Minibinder design against 2-deoxyribonucleoside glycosidase

Target, 2-deoxyribonucleoside glycosidase (possibly one domain of it): MGINKKIYLASPLGFSESTFSFMQKIETSLIELGYVIINPWRLTNSDEFERIGQILNENERIKAYRKLNLEIGTRNENAINESEIILAILDGTDVDSGTASEIGYAFAKNKRIIGYRNDFRMAGENPGSIINIQVEYWILKSNGIILHDLRELIEYFKNID

Starting binder, 63 residues: SDVAYQENALEQAEMLAPQVGDKRAAQSLLRQMRATRADKKLTQKQKFKKVLGLFKQMARLAQ

Structure prediction before any mutation:
């Protein structure tokens, strides 16, 4: 049982409102199984964005955003390194570039990568791949799998060693 | 860690609570989770088990 193992949730920024509710279902299900979920969207301090957005001078505002963006990158890097498992949300017409970048980094850091794709559209370069060939390779080579619905996800995480 | 789980579960429970129809039950569960975390007589493993049980109840209410 993977109780207290940390899962980094790699998910696209700005996905639709309906996927926000769905992401919460995934988080709730895994927390019920005893996992710790690190969601980078919840790591971002909304007060920081609000304060920066109110800066009147355009150049100062841009500088503040650049600094915050580097801080966000550092937080995400550390979160991936602290995690045992990466759960990557692969829905969309293409795998999100940020998610794909995190998958590549996590693979290089020897993390197990589990994909989730409920999107029925094929997004691979040929019929042998359901998503980008290289992203799929990283997932499989990490000793991971691509899961296709919430039931599969729950069953997998119940039985993972 | 057991402490990290408790923090994560409470944060998620706080986000679920507005979706629960039984407002009193949801707030009671949040109070119990907070009290469990503050209870100096419990080990972190005991706190983990109690918070996990309370989270499951919250999740059921939010369905």
């Amino acid at each position: 049982m993977g109780i207290n193992k940390k899962i980094y949730l790699a998910s696209p920024l700005g996905f639709s409102e309906s996927t926000f509710s769905f992401m919460q279902k995934i988080e709730t299900s895994l927390i019920e199984l005893g996992y710790v979920i690190i969601n980078p969207w919840r790591l971002t301090n909304s007060d920081e964005f609000e304060r920066i957005g109110q800066i009147l001078n355009e150049n100062e505002r841009i500088k503040a955003y650049r600094k915050l963006n580097l801080e966000i990158g550092t937080r995400n890097e550390n979160a991936i390194n602290e995690s045992e498992i990466i759960l990557a949300i692969l829905d969309g017409t293409d795998v999100d570039s940020g998610t794909a970048s995190e998958i590549g980094y996590a693979f290089a850091k020897n993390k197990r990568i589990i994909g989730y794709r409920n999107d029925f559209r094929m997004a691979g370069e040929n019929p042998g791949s359901i998503i980008n060939i290289q992203v799929e390779y990283w997932i499989l080579k990490s000793n991971g799998i691509i899961l296709h619905d919430l039931r599969e996800l729950i069953e997998y995480f119940k039985n993972i060693d | 860690s057991d402490v990290a789980y408790q923090e994560n579960a409470l944060e998620q429970a706080e986000m679920l609570a507005p979706q629960v129809g039984d407002k009193r039950a949801a707030q009671s569960l949040l109070r119990q989770m907070r009290a469990t975390r503050a209870d100096k007589k419990l080990t972190q493993k005991q706190k983990f088990k109690k918070v996990l049980g309370l989270f499951k109840q919250m999740a059921r209410l939010a369905q």

The site centres on a target helix bearing Q24, E27, T28, I31, E32 and L33. It extends through the loop residues G34 and Y35 to a strand with V36 and I37, and also includes R42 and the N-terminal loop residues I3 and N4. The binder meets this surface with its helices 1 and 3.

All structures and binding outcomes here are computed predictions, not measurements. Each round is compared with the parent, the best design up to that point.

Round 1. M15R replaces a methionine in binder helix 1 that rests against target R42. The substitution is predicted to diminish binding sharply, and the variant has no reliable bound pose. Methionine can lie along an arginine's hydrocarbon stem without adding charge, whereas a second arginine probably brings repulsion. M15 stays.

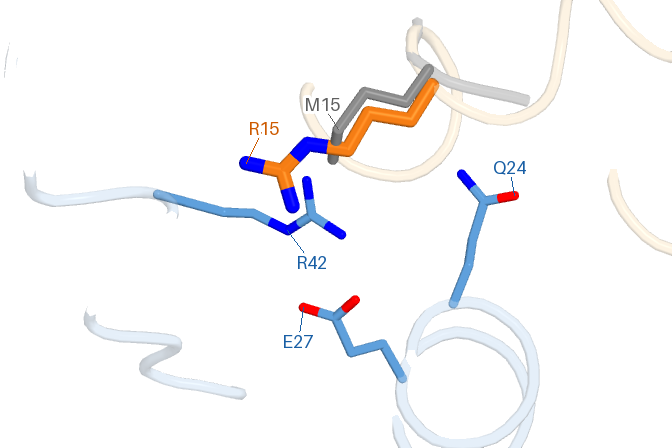
M15R overlaid on the parent's pose near target Q24, E27 and R42, with the old side chain gray, the new one orange and target residues blue. Each close-up shows one of several predicted models, with close polar atoms joined by dashes; the discussion ignores those that don't recur across predictions.

Round 2. F55L alters binder helix 3, where the phenylalanine covers target T28, I31 and E32. Predicted binding falls steeply, with no convincing placement on the target. Leucine is still hydrophobic, so the loss suggests that this patch needs the reach and flat face of the ring. F55 is retained.

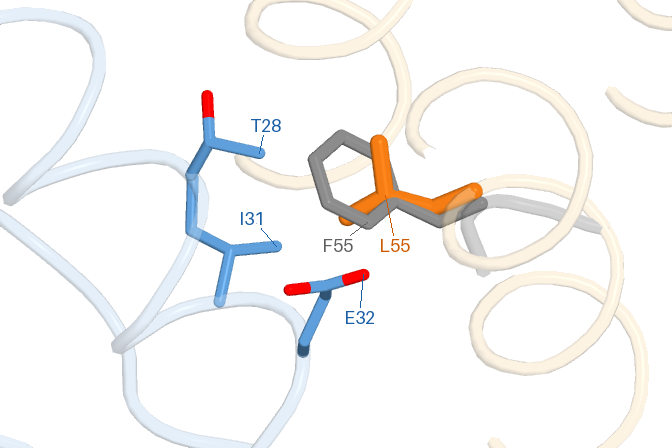
F55L superimposed on the parent's pose, with target T28, I31 and E32.

Round 3. L52Q changes a helix 3 leucine that leans on target E32. This is predicted to boost binding greatly. Q52 forms a hydrogen bond to the E32 backbone. Elsewhere, binder Y5 gains contact with target V36 and binder F48 with target G34, while binder N8 loses its packing against target I31. Backbone carbonyls at the end of a helix often lack partners, so a flexible donor probably suits this spot better than a hydrocarbon. The L52Q variant becomes the parent.

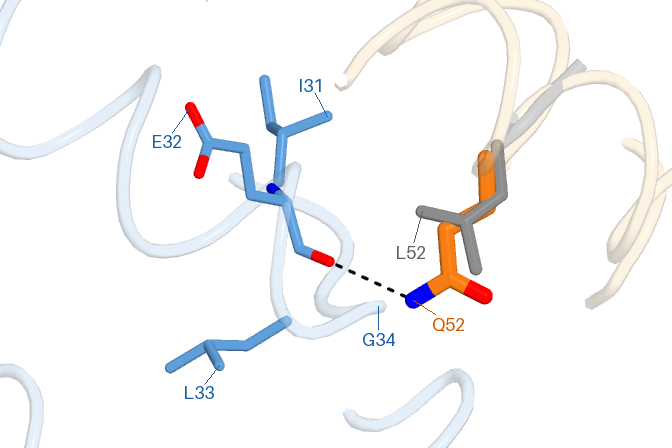
L52Q beside target I31, E32, L33 and G34.

Round 4. Q52Y puts tyrosine in place of the glutamine bonded to the target's E32 backbone. The prediction is a large loss of binding, and no dependable complex emerges. Tyrosine can also donate a hydrogen bond, but its bulky, rigid ring may be unable to bring the hydroxyl to the same place. Q52 remains.

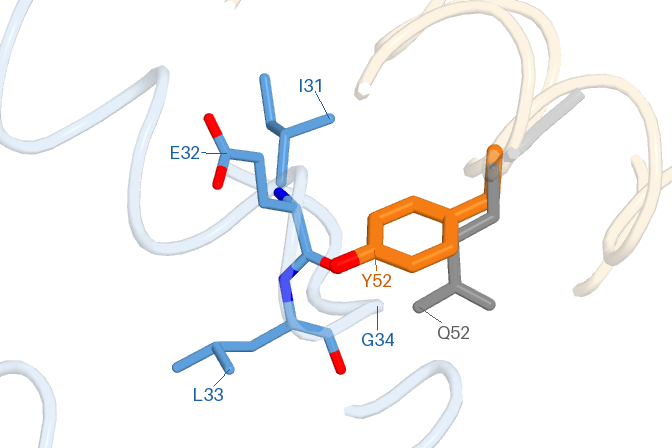
Q52Y laid over the parent's pose, with target I31, E32, L33 and G34.

Round 5. K41S shortens a binder loop lysine that has no lasting contact with the target. Predicted binding is essentially unchanged. The serine makes no steady contact either, so length and charge appear to matter little here. The parent keeps K41.

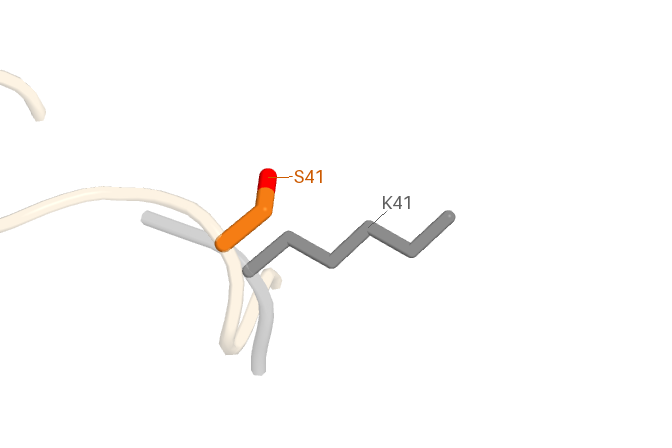
K41S, with no target residue close enough to draw.

Round 6. F55N exchanges the binder ring lying over target T28, I31 and E32 for a small amide. It is predicted to diminish binding severely, leaving the binder without a well-defined pose. Like leucine, asparagine probably covers too little of the patch, and its polarity is a poor match for I31. The substitution is dropped.

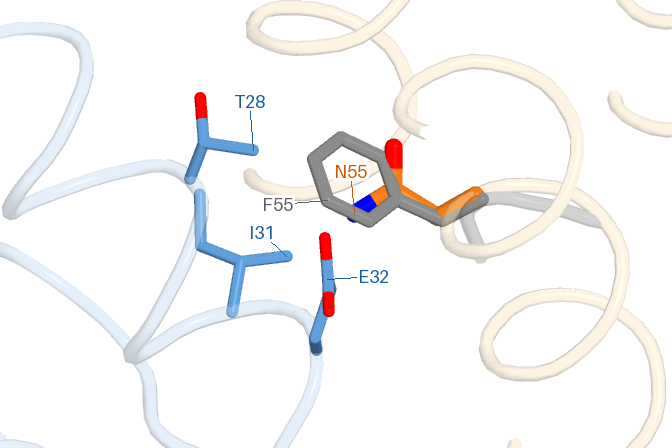
F55N overlaid on the parent's pose, with target T28, I31 and E32.

Round 7. Q52R places arginine where the binder's glutamine bonds to the backbone of target E32. Binding is predicted to stay about level. R52 preserves that hydrogen bond and also packs against target L33. The shared feature, a donor on a flexible chain, seems to be what counts, since the extra contact and positive charge bring no evident gain. Q52 is carried forward.

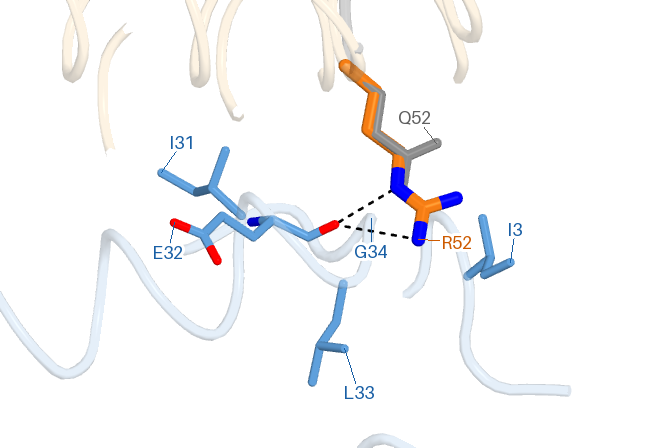
Q52R among target I3, I31, E32, L33 and G34.

Round 8. Q19G removes a helix 1 side chain that hydrogen-bonds to target Q24. The change is predicted to have little effect on binding. Glycine makes no steady contact, which suggests that the lost bond is worth little, perhaps because water can satisfy both amides equally well. The parent is unchanged.

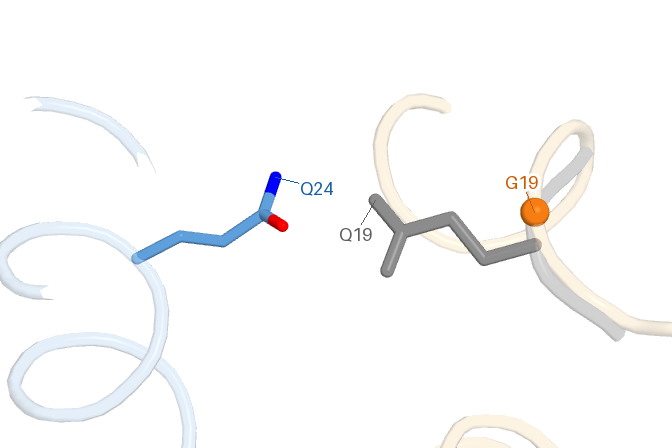
Q19G opposite target Q24.

Round 9. F48L and Q52H come together in binder helix 3, where F48 lies against target I3 and G34 and Q52 bonds to the target's E32 backbone. The pair is predicted to diminish binding. L48 leaves the ring's contacts behind and only grazes target N4, while H52 keeps the backbone bond and touches target M1. Binder N8 regains target I31, but binder K56 loses target E32. Lost packing at position 48 is a plausible cause, though neither substitution is tested alone. Both are discarded.

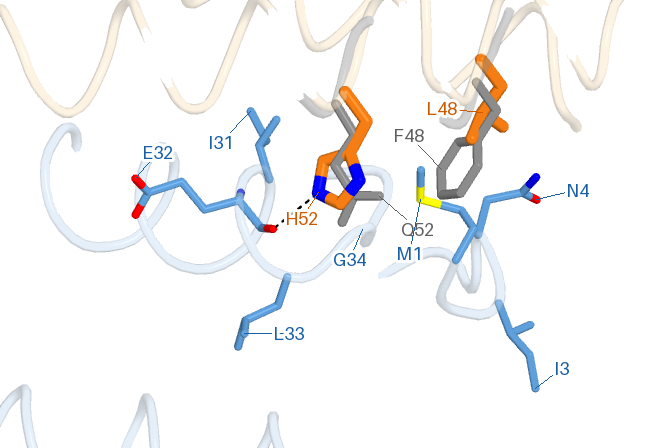
F48L and Q52H with target M1, I3, N4, E32 and G34.

Round 10. V3A trims a valine in binder helix 1 that makes no consistent target contact. Computed binding hardly moves. A3 likewise has no steady partner, and although binder Y5 loses its contact with target V36, that appears to cost little. V3 is kept.

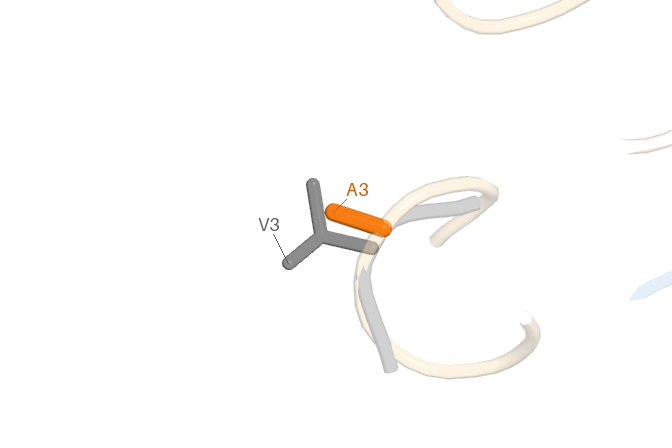
V3A, with no target residue within drawing range.

Round 11. F55Y and K56Y alter neighbours in binder helix 3, the first packed against target T28, I31 and E32 and the second against E32. Together they are predicted to diminish binding drastically, and the variant finds no credible pose. The hydroxyl at 55 may be hard to bury, or the ring at 56 may crowd E32 while removing a complementary charge. The two effects cannot be separated, and neither substitution is adopted.

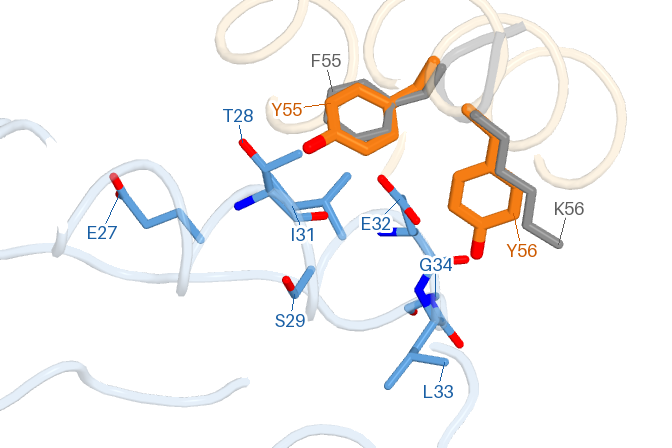
F55Y and K56Y superimposed on the parent's pose, along target E27 to G34.

Round 12. D2Y and E7K replace two acidic residues in binder helix 1, where D2 hydrogen-bonds to target N4 and E7 has no steady partner. The combination is predicted to boost binding. Y2 packs against N4 in place of the hydrogen bond, and K7 makes no lasting contact. The ring may offer a better surface for N4, or the more positive binder may suit the acidic residues of the target helix, so the credit belongs to the pair. This variant becomes the parent.

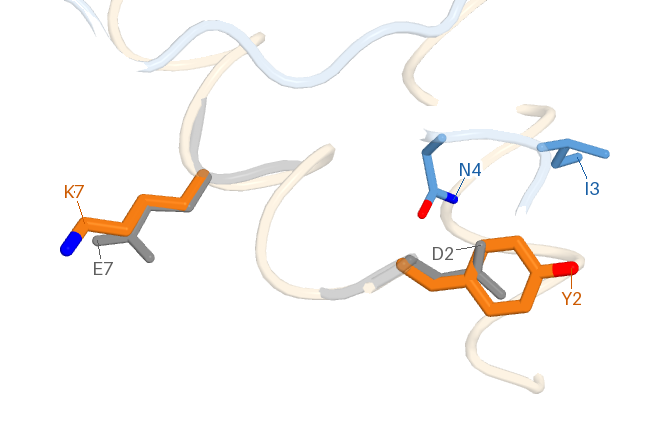
D2Y and E7K, with target I3 and N4.

Round 13. S1N and L16T change the binder's first residue, which brushes target N4 and V36, and a helix 1 leucine packed against target Q24. Predicted binding declines. Binder N1 still makes only glancing contacts, now including target K6. T16 hydrogen-bonds to Q24, while binder Q12 loses its bond to target T28. Trading leucine's packing for a short polar residue less suited to helices could explain the decline, but S1N may contribute. Neither is kept.

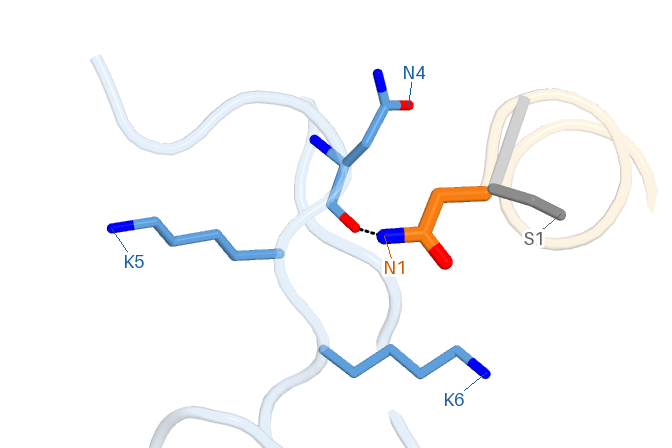
S1N near target N4, K5 and K6.

Round 14. A59F enlarges a helix 3 alanine that sits against target E32. A large drop in binding is predicted, with no trustworthy bound arrangement. The helices probably approach too closely here to admit a ring. A59 stays.

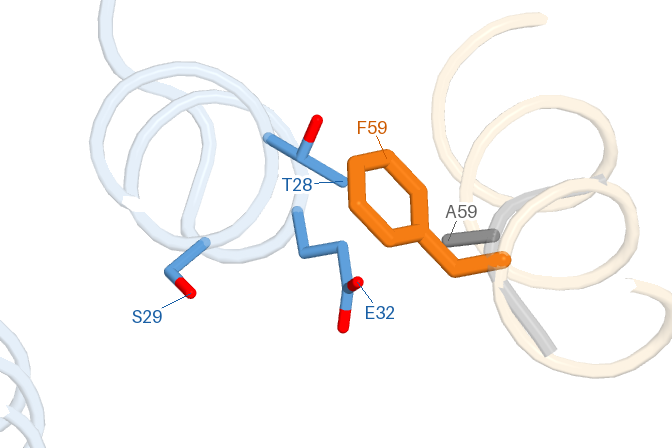
A59F laid over the parent's pose, with target T28, S29 and E32.

Round 15. F48R swaps the helix 3 ring resting on target I3 and G34 for a charged side chain. The variant is predicted to bind far more weakly, and its position on the target is uncertain. An isoleucine and a glycine offer a largely nonpolar surface, which likely favors a ring over a guanidinium group. The parent retains F48.

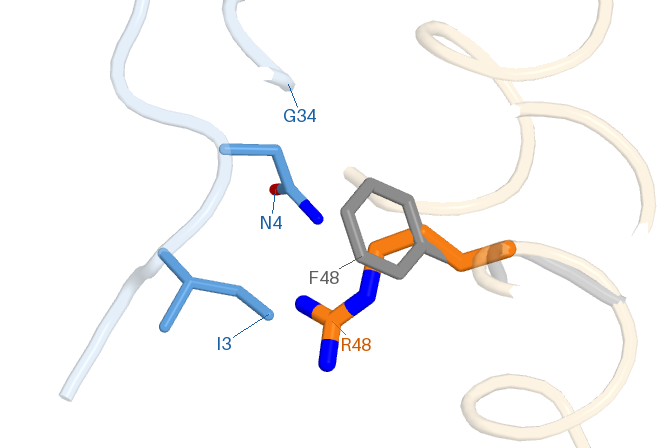
F48R overlaid on the parent's pose, with target I3, N4 and G34.

Round 16. F48Y and F55Q change both phenylalanines of binder helix 3, which cover target I3 and G34 and target T28, I31 and E32, respectively. This is predicted to diminish binding heavily, and no reliable pose results. Given the single substitutions at 55, F55Q could account for the loss, so whether position 48 tolerates tyrosine remains open. Both are set aside.

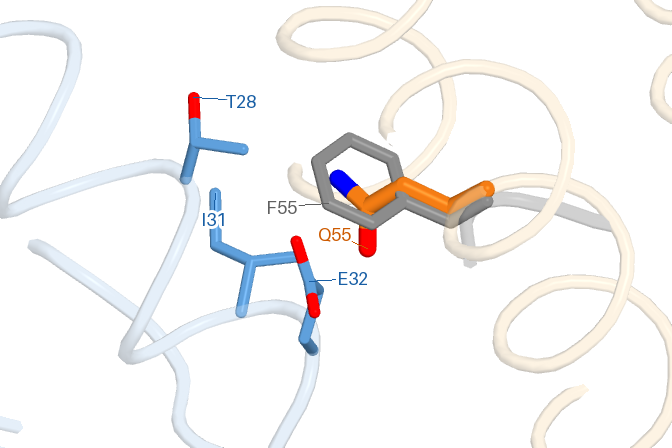
F55Q superimposed on the parent's pose, with target T28, I31 and E32.

The best design overall is the one from round 12, carrying D2Y, E7K and L52Q. It has a confidently modelled interface and is predicted to bind much better than the starting binder.

Final binder: SYVAYQKNALEQAEMLAPQVGDKRAAQSLLRQMRATRADKKLTQKQKFKKVQGLFKQMARLAQ

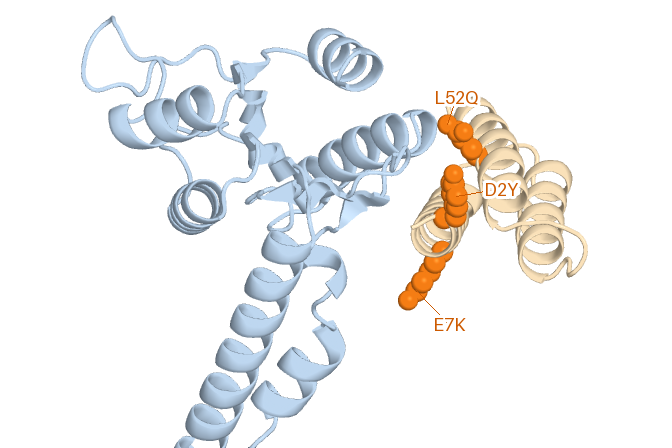
The final complex, with the target pale blue, the binder pale orange and side chains that differ from the start as orange spheres.

For this target, the predictions favor a binder whose helix 3 presents phenylalanine at 55 over target T28, I31 and E32, and phenylalanine at 48 over target I3 and G34. Position 52 does best with a flexible donor for the target's E32 backbone, either glutamine or arginine. Alanine suits the apparently tight space at 59, and K56 is worth retaining beside target E32, although it is never varied alone.

In binder helix 1, the predictions favor M15 against target R42, Y2 together with K7, and, less certainly, L16 against target Q24. Binder A4, Y5, N8 and Q12 line the target from T28 to I37, supplying packing and hydrogen bonds, but their importance is untested. Binder positions 3, 19 and 41 tolerate the smaller residues tried.

The predictions argue against arginine at binder positions 15 and 48, smaller or more polar side chains at 55, tyrosine at 52 and a bulky ring at 59. An added hydrogen bond or contact does not by itself ensure better predicted binding, and the largest gain comes from pairing a flexible donor with the target's backbone while both phenylalanines stay in place.